Nanobody mutations at the surface of an acyl carrier protein

The surface covered by this binder is mostly helical, with exposed hydrophobic side chains set among small polar and acidic ones. It belongs to an acyl carrier protein from Micrococcales, and the binder is a nanobody (VHH). All structures and effects on binding described here are computed, and none has been checked by experiment.

Target sequence: MIDDATLRTILSTHLPEADAAERALADPEASLFELGLDSIATFALLDDLAAAGVQAEFTELIARPTVSFLREASQR

Starting nanobody: QVQLQESGGGLVQAGGSLRLSCTTSGFTSGINFMSWFRQAPGEEREFVGAIHIKTGRTDYADSVKGRFTISRDNAKNTFYLQMNSLKTEDTAVYYCAAIILHYSSSEGADIYWGQGTQVTVSS

Predicted structure:
Amino acid sequence: MIDDATLRTILSTHLPEADAAERALADPEASLFELGLDSIATFALLDDLAAAGVQAEFTELIARPTVSFLREASQR
Amino acid sequence: QVQLQESGGGLVQAGGSLRLSCTTSGFTSGINFMSWFRQAPGEEREFVGAIHIKTGRTDYADSVKGRFTISRDNAKNTFYLQMNSLKTEDTAVYYCAAIILHYSSSEGADIYWGQGTQVTVSS
């Protein structure tokens, strides 16, 4: 399972607000798109997640763009 | 609403190539990705690949990387799936999809589907 420090680092790379990664971790059902993940960053986020061992496909992320999903995907 | 029509499916021998087309019409502003999915009998619909409209970046399922390529013709609102080195396990109904992200709602995205085109790869 991905740890929160690694996930925070990855998310803060792709979210524009300074506190957005912390907000995502604190509310794991919040939409990453509402927190500022844009369409340009979506593939780059998937690349960073794969490098950290999280196997998430594009369509899974867009269906559930949440920390809750990313934690579930990291356990597979 | 965006409307999608696939074409180009058919019967092809293993090792062969086939190009699918997806023509978009109607309201197309706001589409973030165009994508291809496939569904074999008794299986769930499987992601094949996507293209990001503004940048042209692509991403593919591992099972098709290096064999399939998505491209577009901007002048004709047409997206293509070039399928090379086809295998019998590529046999499926292939669907084109338009994906619109929601930035001010918790809903994530809307996906608009075409009707599908059959690809059959024979040994």

Residues are numbered sequentially along each chain, without an antibody numbering scheme. The target offers Phe33, Ile40, Phe43, Phe58 and Ile62 for hydrophobic packing, alongside Ser39 and the acidic Glu34, Asp38 and Asp47. The nanobody meets this surface with its three binding loops, CDR1 to CDR3, and two framework phenylalanines. Note that each chain has its own Phe33. Every candidate carries one binder mutation and is compared with the template, meaning the best design so far.

1. The first candidate changes phenylalanine 33 to methionine in CDR1, where the ring rests against target Ser39, Thr42, Phe43 and Phe58. Predicted affinity is much lower. The model cannot place this candidate reliably, but a flexible chain is plausibly a poor substitute for a flat ring between aromatic partners.

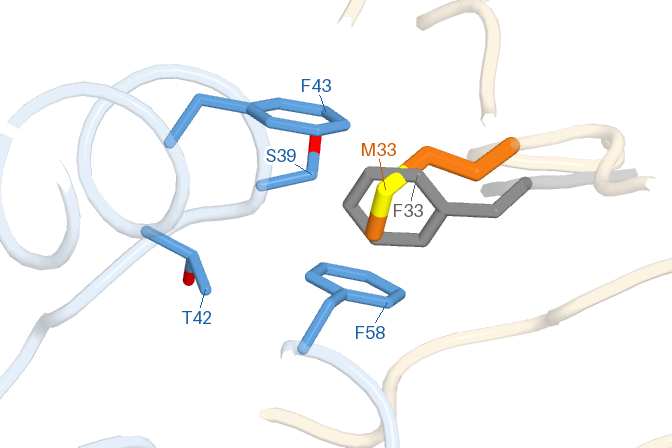
Phenylalanine 33 to methionine, with the old side chain in gray, the new one in orange and target Ser39, Thr42, Phe43 and Phe58 in blue. Here and below, any dashes link polar atoms that lie close in one sampled model; the text counts only contacts that most of the models share.

2. Mutating phenylalanine 33 to tryptophan enlarges the ring that touches those same target residues. This is predicted to be damaging, though less so than methionine. The binding geometry is again uncertain; aromatic character may count for something, while the larger ring may fit poorly.

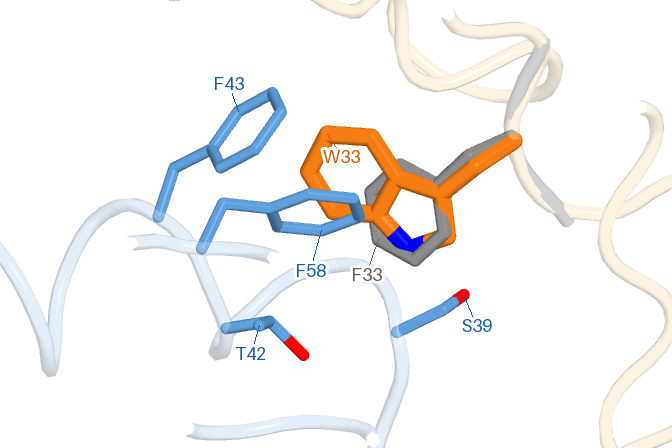
Phenylalanine 33 to tryptophan, laid onto the template's pose, with target Ser39, Thr42, Phe43 and Phe58.

3. In CDR2, arginine 57 to tryptophan replaces a residue that lies against target Phe43 and forms a salt bridge with Asp47. The modelled interaction gets weaker. No dependable pose emerges, but a neutral ring cannot supply the charge pairing, which is a likely cost.

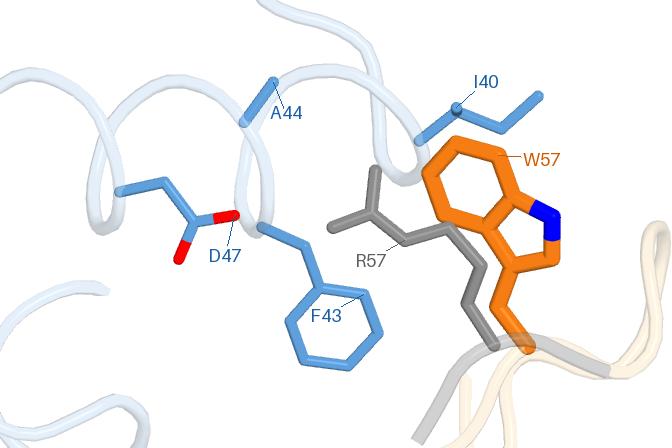
Arginine 57 to tryptophan, with target Ile40, Phe43, Ala44 and Asp47.

4. Asparagine 32 to aspartate puts a negative charge on a CDR1 residue that touches target Ser39. Predicted affinity is higher, and Asp32 joins the template. It keeps the Ser39 contact, while binder Leu101 loses its contact with target Ile62. These contacts do not explain the gain.

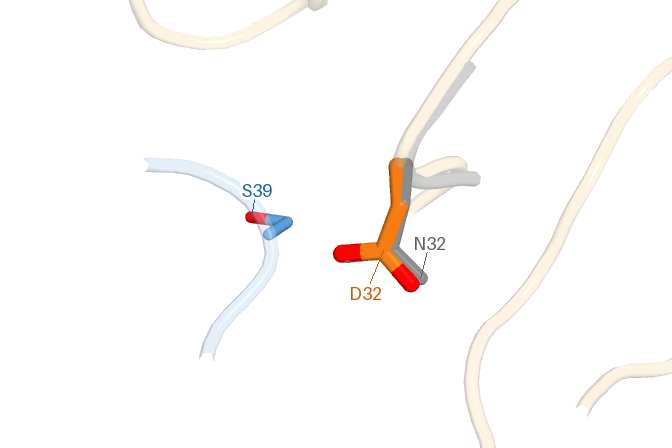
Asparagine 32 to aspartate, beside target Ser39.

5. Histidine 102 to asparagine alters a CDR3 residue that only grazes target Phe33. The mutation is predicted to be advantageous and is carried forward with Asp32. Asparagine makes equally marginal contact, and a backbone hydrogen bond from binder Ser106 to target Glu34 disappears, so the source of the benefit is unclear.

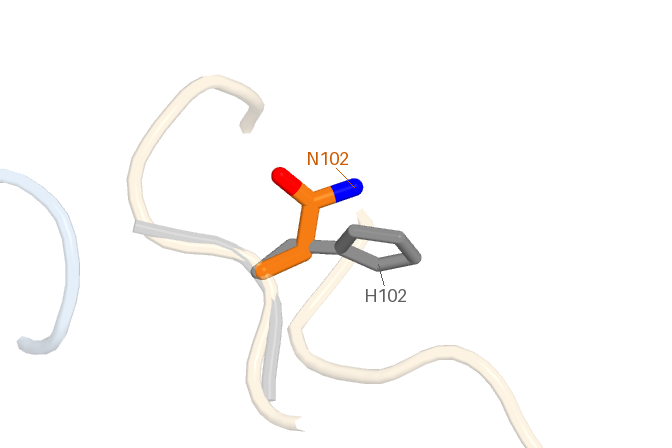
Histidine 102 to asparagine, with no target residue near enough to draw.

6. Phenylalanine 33 to methionine is now made in the updated template, where the ring still meets target Ser39, Thr42, Phe43 and Phe58. The modelled interaction gets much weaker, again without a trustworthy pose. The two retained mutations apparently do not reduce the need for this ring.

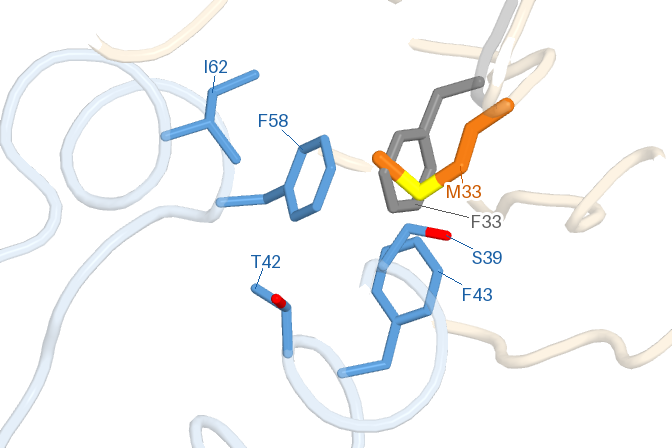
Phenylalanine 33 to methionine, with target Ser39, Thr42, Phe43, Phe58 and Ile62.

7. Glutamate 107 to aspartate shortens a CDR3 side chain that brushes target Ile62 and Ala63. The change is predicted to be tolerated, and with no clear gain the template stays. Aspartate makes no lasting target contact, suggesting that the original touch contributes little.

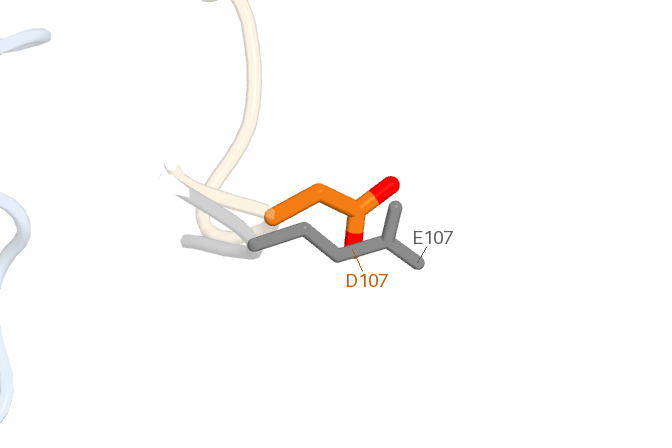
Glutamate 107 to aspartate, with no target residue within drawing range.

8. Tyrosine 103 to tryptophan replaces a CDR3 residue that packs against target Phe33 and Asp38 and hydrogen-bonds to the backbone of Ser39. Predicted affinity falls sharply. Tryptophan touches target Gly36, Leu37 and Asp38, losing both the aromatic partner and the hydrogen bond. Its larger ring, which has no hydroxyl, probably cannot reproduce the tyrosine's fit.

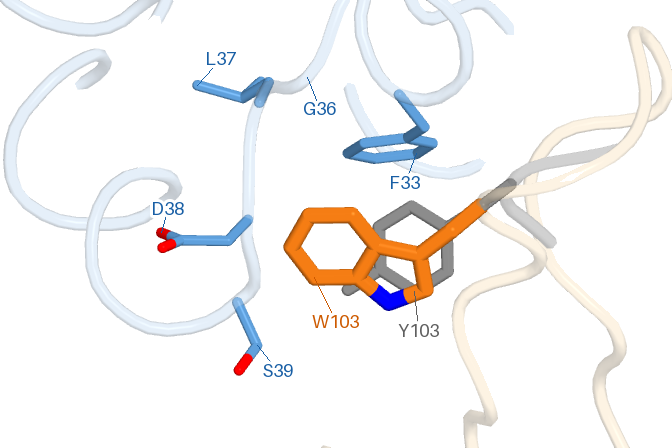
Tyrosine 103 to tryptophan, with target Phe33, Gly36, Leu37, Asp38 and Ser39.

9. Serine 105 to asparagine changes a CDR3 residue whose backbone hydrogen-bonds to target Glu34. Predicted affinity is about the same, and the template keeps serine. The bond persists, as is reasonable for a contact made by the main chain.

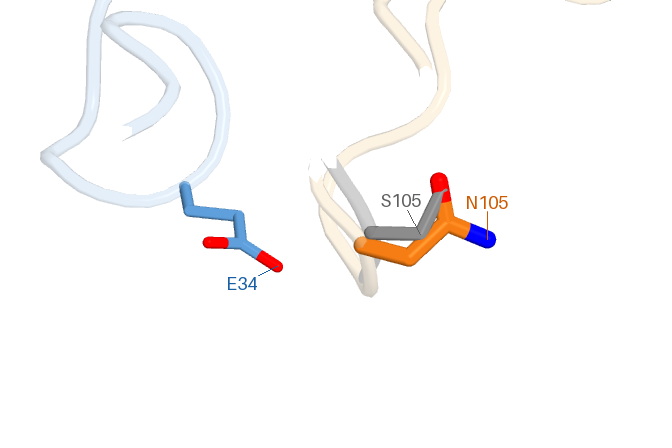
Serine 105 to asparagine, beside target Glu34.

10. Arginine 57 to tryptophan returns on the current template, where arginine still contacts target Phe43 and pairs with Asp47. Predicted affinity is lower. This time the tryptophan can be placed, and it lies against Phe43, so ring packing seems unable to repay the lost salt bridge.

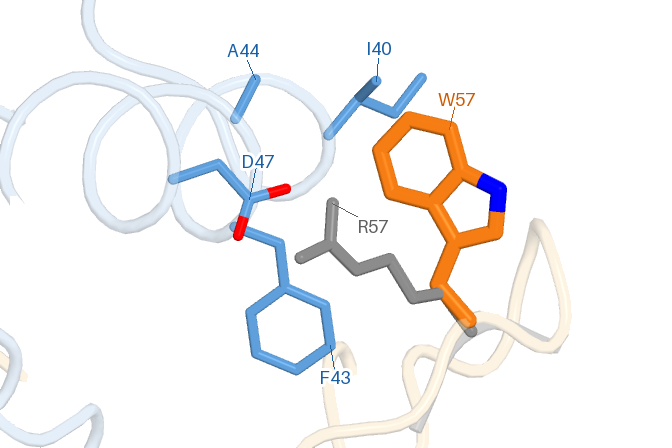
Arginine 57 to tryptophan, near target Ile40, Phe43, Ala44 and Asp47.

11. Threonine 58 to arginine adds a positive charge at a CDR2 position in faint contact with target Phe43. The modelled interaction is essentially unchanged, and the template stands. Arginine finds no stable partner on the target, which probably explains why its charge adds nothing.

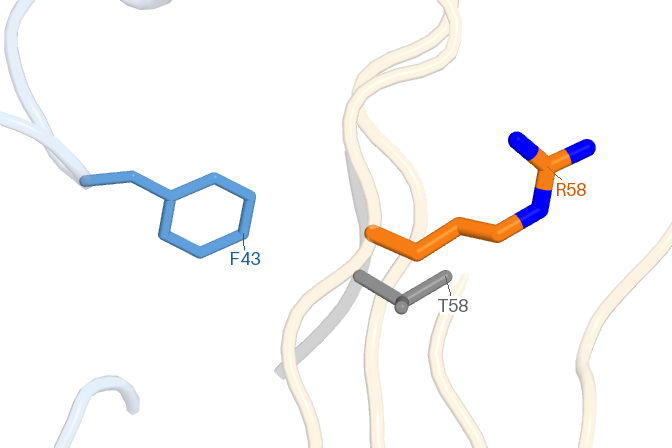
Threonine 58 to arginine, with target Phe43.

12. Leucine 101 to arginine changes a CDR3 side chain that sits against target Phe33 and Ser39. The mutation is predicted to be severely damaging. Its new contacts cannot be assigned with confidence, but a long, charged group is likely to be costly in this largely hydrophobic setting.

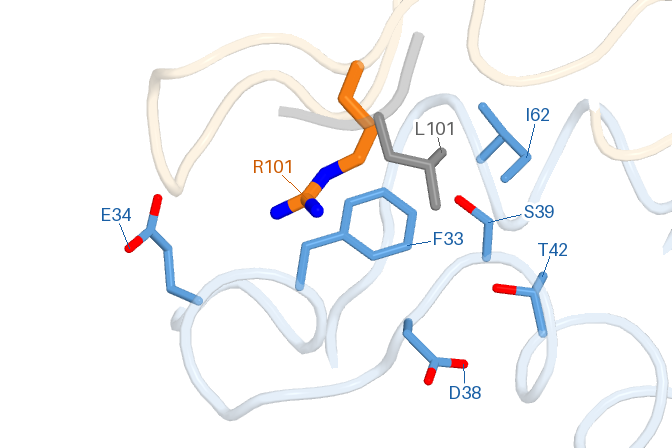
Leucine 101 to arginine, with target Phe33, Glu34, Asp38, Ser39, Thr42 and Ile62.

13. Histidine 52 to valine replaces a CDR2 ring that hydrogen-bonds to target Ser39 and packs against Ser39, Ile40 and Phe43. The modelled interaction gets much stronger, and Val52 enters the template. Valine keeps the Ser39 and Phe43 packing without the hydrogen bond. Binder Lys54 and Thr55 now take over contact with target Ile40, and binder Ala50 trades target Phe58 for Phe43. A compact hydrophobic residue may let the whole loop settle more closely, outweighing the lost bond.

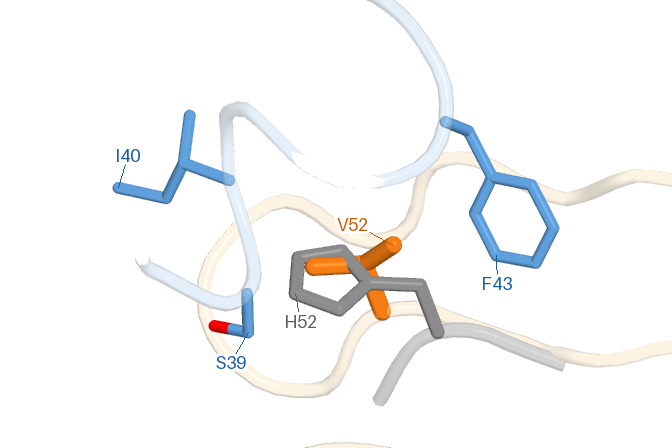
Histidine 52 to valine, with target Ser39, Ile40 and Phe43.

14. Leucine 101 to asparagine puts a polar group of similar size where leucine now touches target Phe33, Ser39 and Ile62. Predicted affinity is far lower. Asparagine retains only Phe33, although binder Ala50 regains target Phe58. Together with the arginine result, this suggests that the position needs hydrophobic bulk.

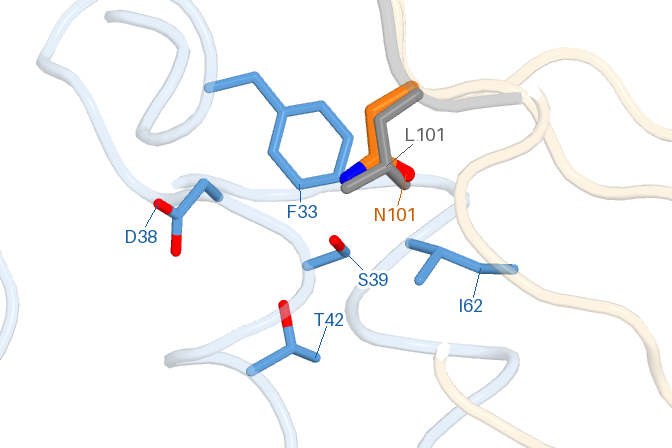
Leucine 101 to asparagine, with target Phe33, Asp38, Ser39, Thr42 and Ile62.

15. Threonine 55 to tryptophan enlarges a CDR2 residue resting on target Ile40. This is predicted to be strongly damaging. Tryptophan still reaches Ile40, but over in CDR3, binder Ala109 loses its packing against target Ile62. The added bulk may shift the nanobody enough to loosen another loop.

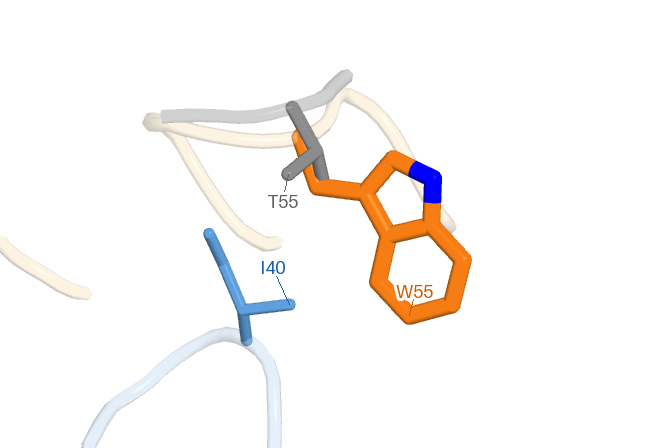
Threonine 55 to tryptophan, beside target Ile40.

16. Aspartate 59 to phenylalanine replaces a CDR2 residue that touches target Phe43 and sits near the like charge of Asp47. Predicted affinity holds about level, and the template is retained. The new ring meets Phe43 and binder Ile111 gains target Ile62, but binder Val52 and Arg57 lose Phe43, and the Arg57 salt bridge breaks. These losses probably cancel the new packing and the relief from repulsion.

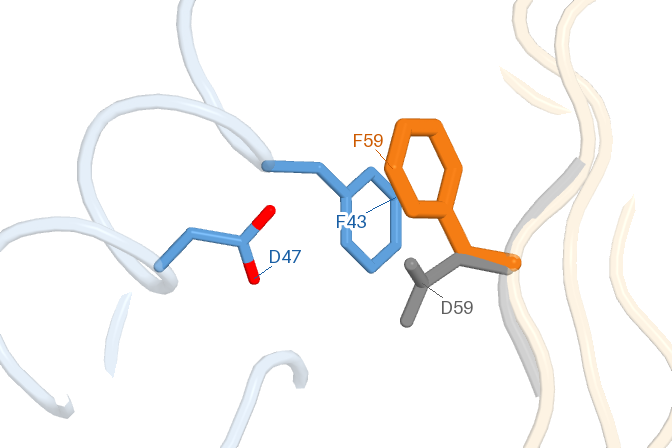
Aspartate 59 to phenylalanine, with target Phe43 and Asp47.

17. Alanine 109 to arginine lengthens a CDR3 residue that nestles against target Ile62 and shares a backbone-to-backbone hydrogen bond with it. The modelled interaction gets far weaker. Arginine touches target Phe33 and Ile62 and bonds to the Ile62 backbone, while binder Glu107 gains a backbone bond to target Ser31. However, binder Tyr103 loses target Asp38, binder Ser105 loses its bond to target Glu34, and binder Ala50 moves from target Phe43 to Phe58. Making room for arginine seems to disturb more than the new contacts repay.

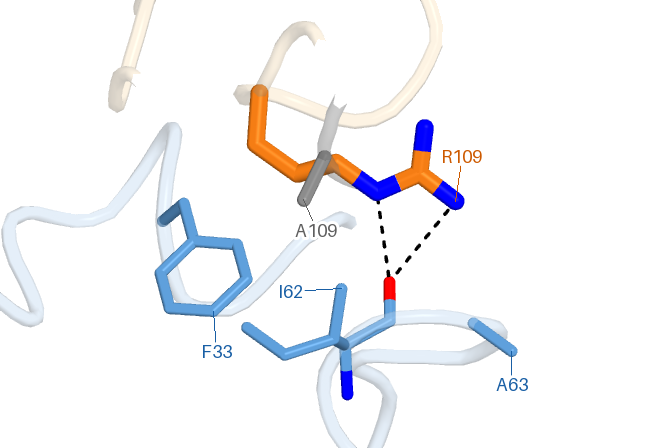
Alanine 109 to arginine, with target Phe33, Ile62 and Ala63.

18. Serine 105 to glycine removes the side chain from the residue whose backbone bonds to target Glu34. The mutation is predicted to be tolerated but is not adopted. Glycine only skims target Ser31 and Glu34, so that hydrogen bond appears dispensable on its own.

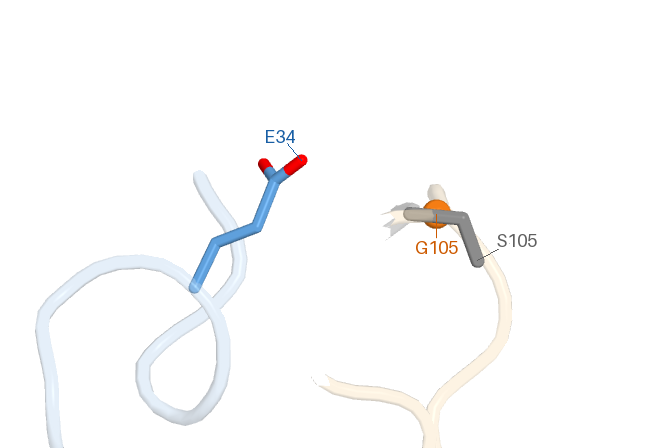
Serine 105 to glycine, beside target Glu34.

19. Aspartate 32 to histidine places a ring at the CDR1 position touching target Ser39. Predicted affinity drops steeply. Histidine keeps that contact, but binder Ile99 and Ala109 both stop packing against target Ile62. Since asparagine and aspartate each fare better, the larger side chain may be displacing the binder.

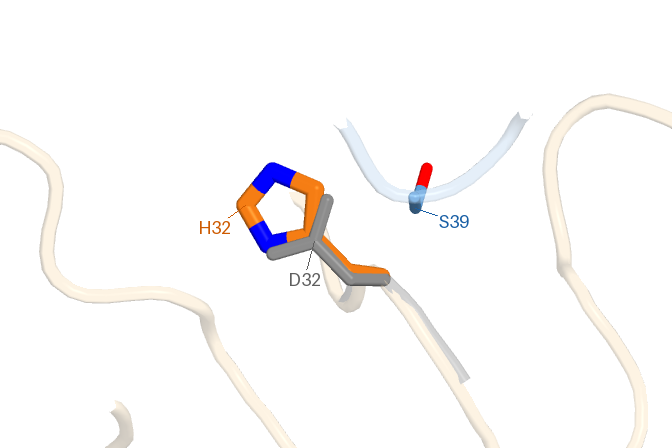
Aspartate 32 to histidine, beside target Ser39.

The best design overall is candidate 13, which combines asparagine 32 to aspartate, histidine 102 to asparagine and histidine 52 to valine. Its predicted affinity is much higher than that of the starting nanobody, and its interface is modelled with confidence.

Final nanobody: QVQLQESGGGLVQAGGSLRLSCTTSGFTSGIDFMSWFRQAPGEEREFVGAIVIKTGRTDYADSVKGRFTISRDNAKNTFYLQMNSLKTEDTAVYYCAAIILNYSSSEGADIYWGQGTQVTVSS

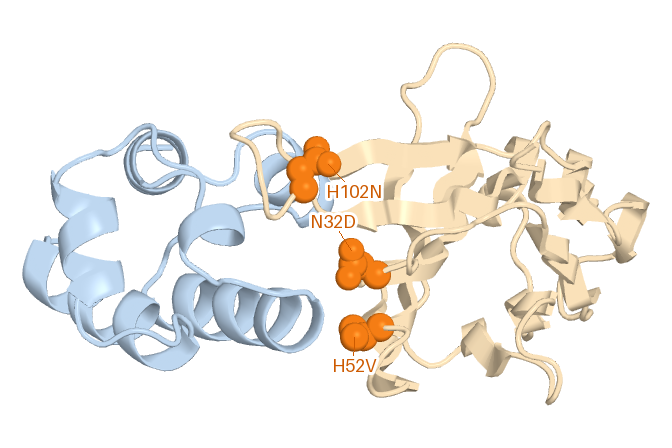
The final complex, with the target in pale blue, the binder in pale orange and the side chains that differ from the start as orange spheres.

For this target, the predictions favor a closely fitted hydrophobic center. Binder Phe33 lies against target Phe43 and Phe58, binder Leu101 spans target Phe33 and Ile62, and binder Tyr103 covers target Phe33 and Asp38. Every replacement tried at these three positions lowers predicted affinity. Binder Phe37, Phe47 and Ile99 extend the packing across target Phe58, Thr59 and Ile62, although no candidate tests them.

Around that center, the models prefer a compact hydrophobic valine at binder position 52, aspartate at 32, small residues at 55 and 109, and arginine at 57 to pair with target Asp47. Asparagine is favored over histidine at 102 for no evident structural reason. Binder positions 58, 59, 105 and 107 accept the substitutions tried without a clear gain.

The predictions argue against polar or charged groups at binder position 101, loss of the positive charge at 57, and extra bulk at 32, 33, 55, 103 or 109. They favor side chains sized so that all three loops can rest on the target together.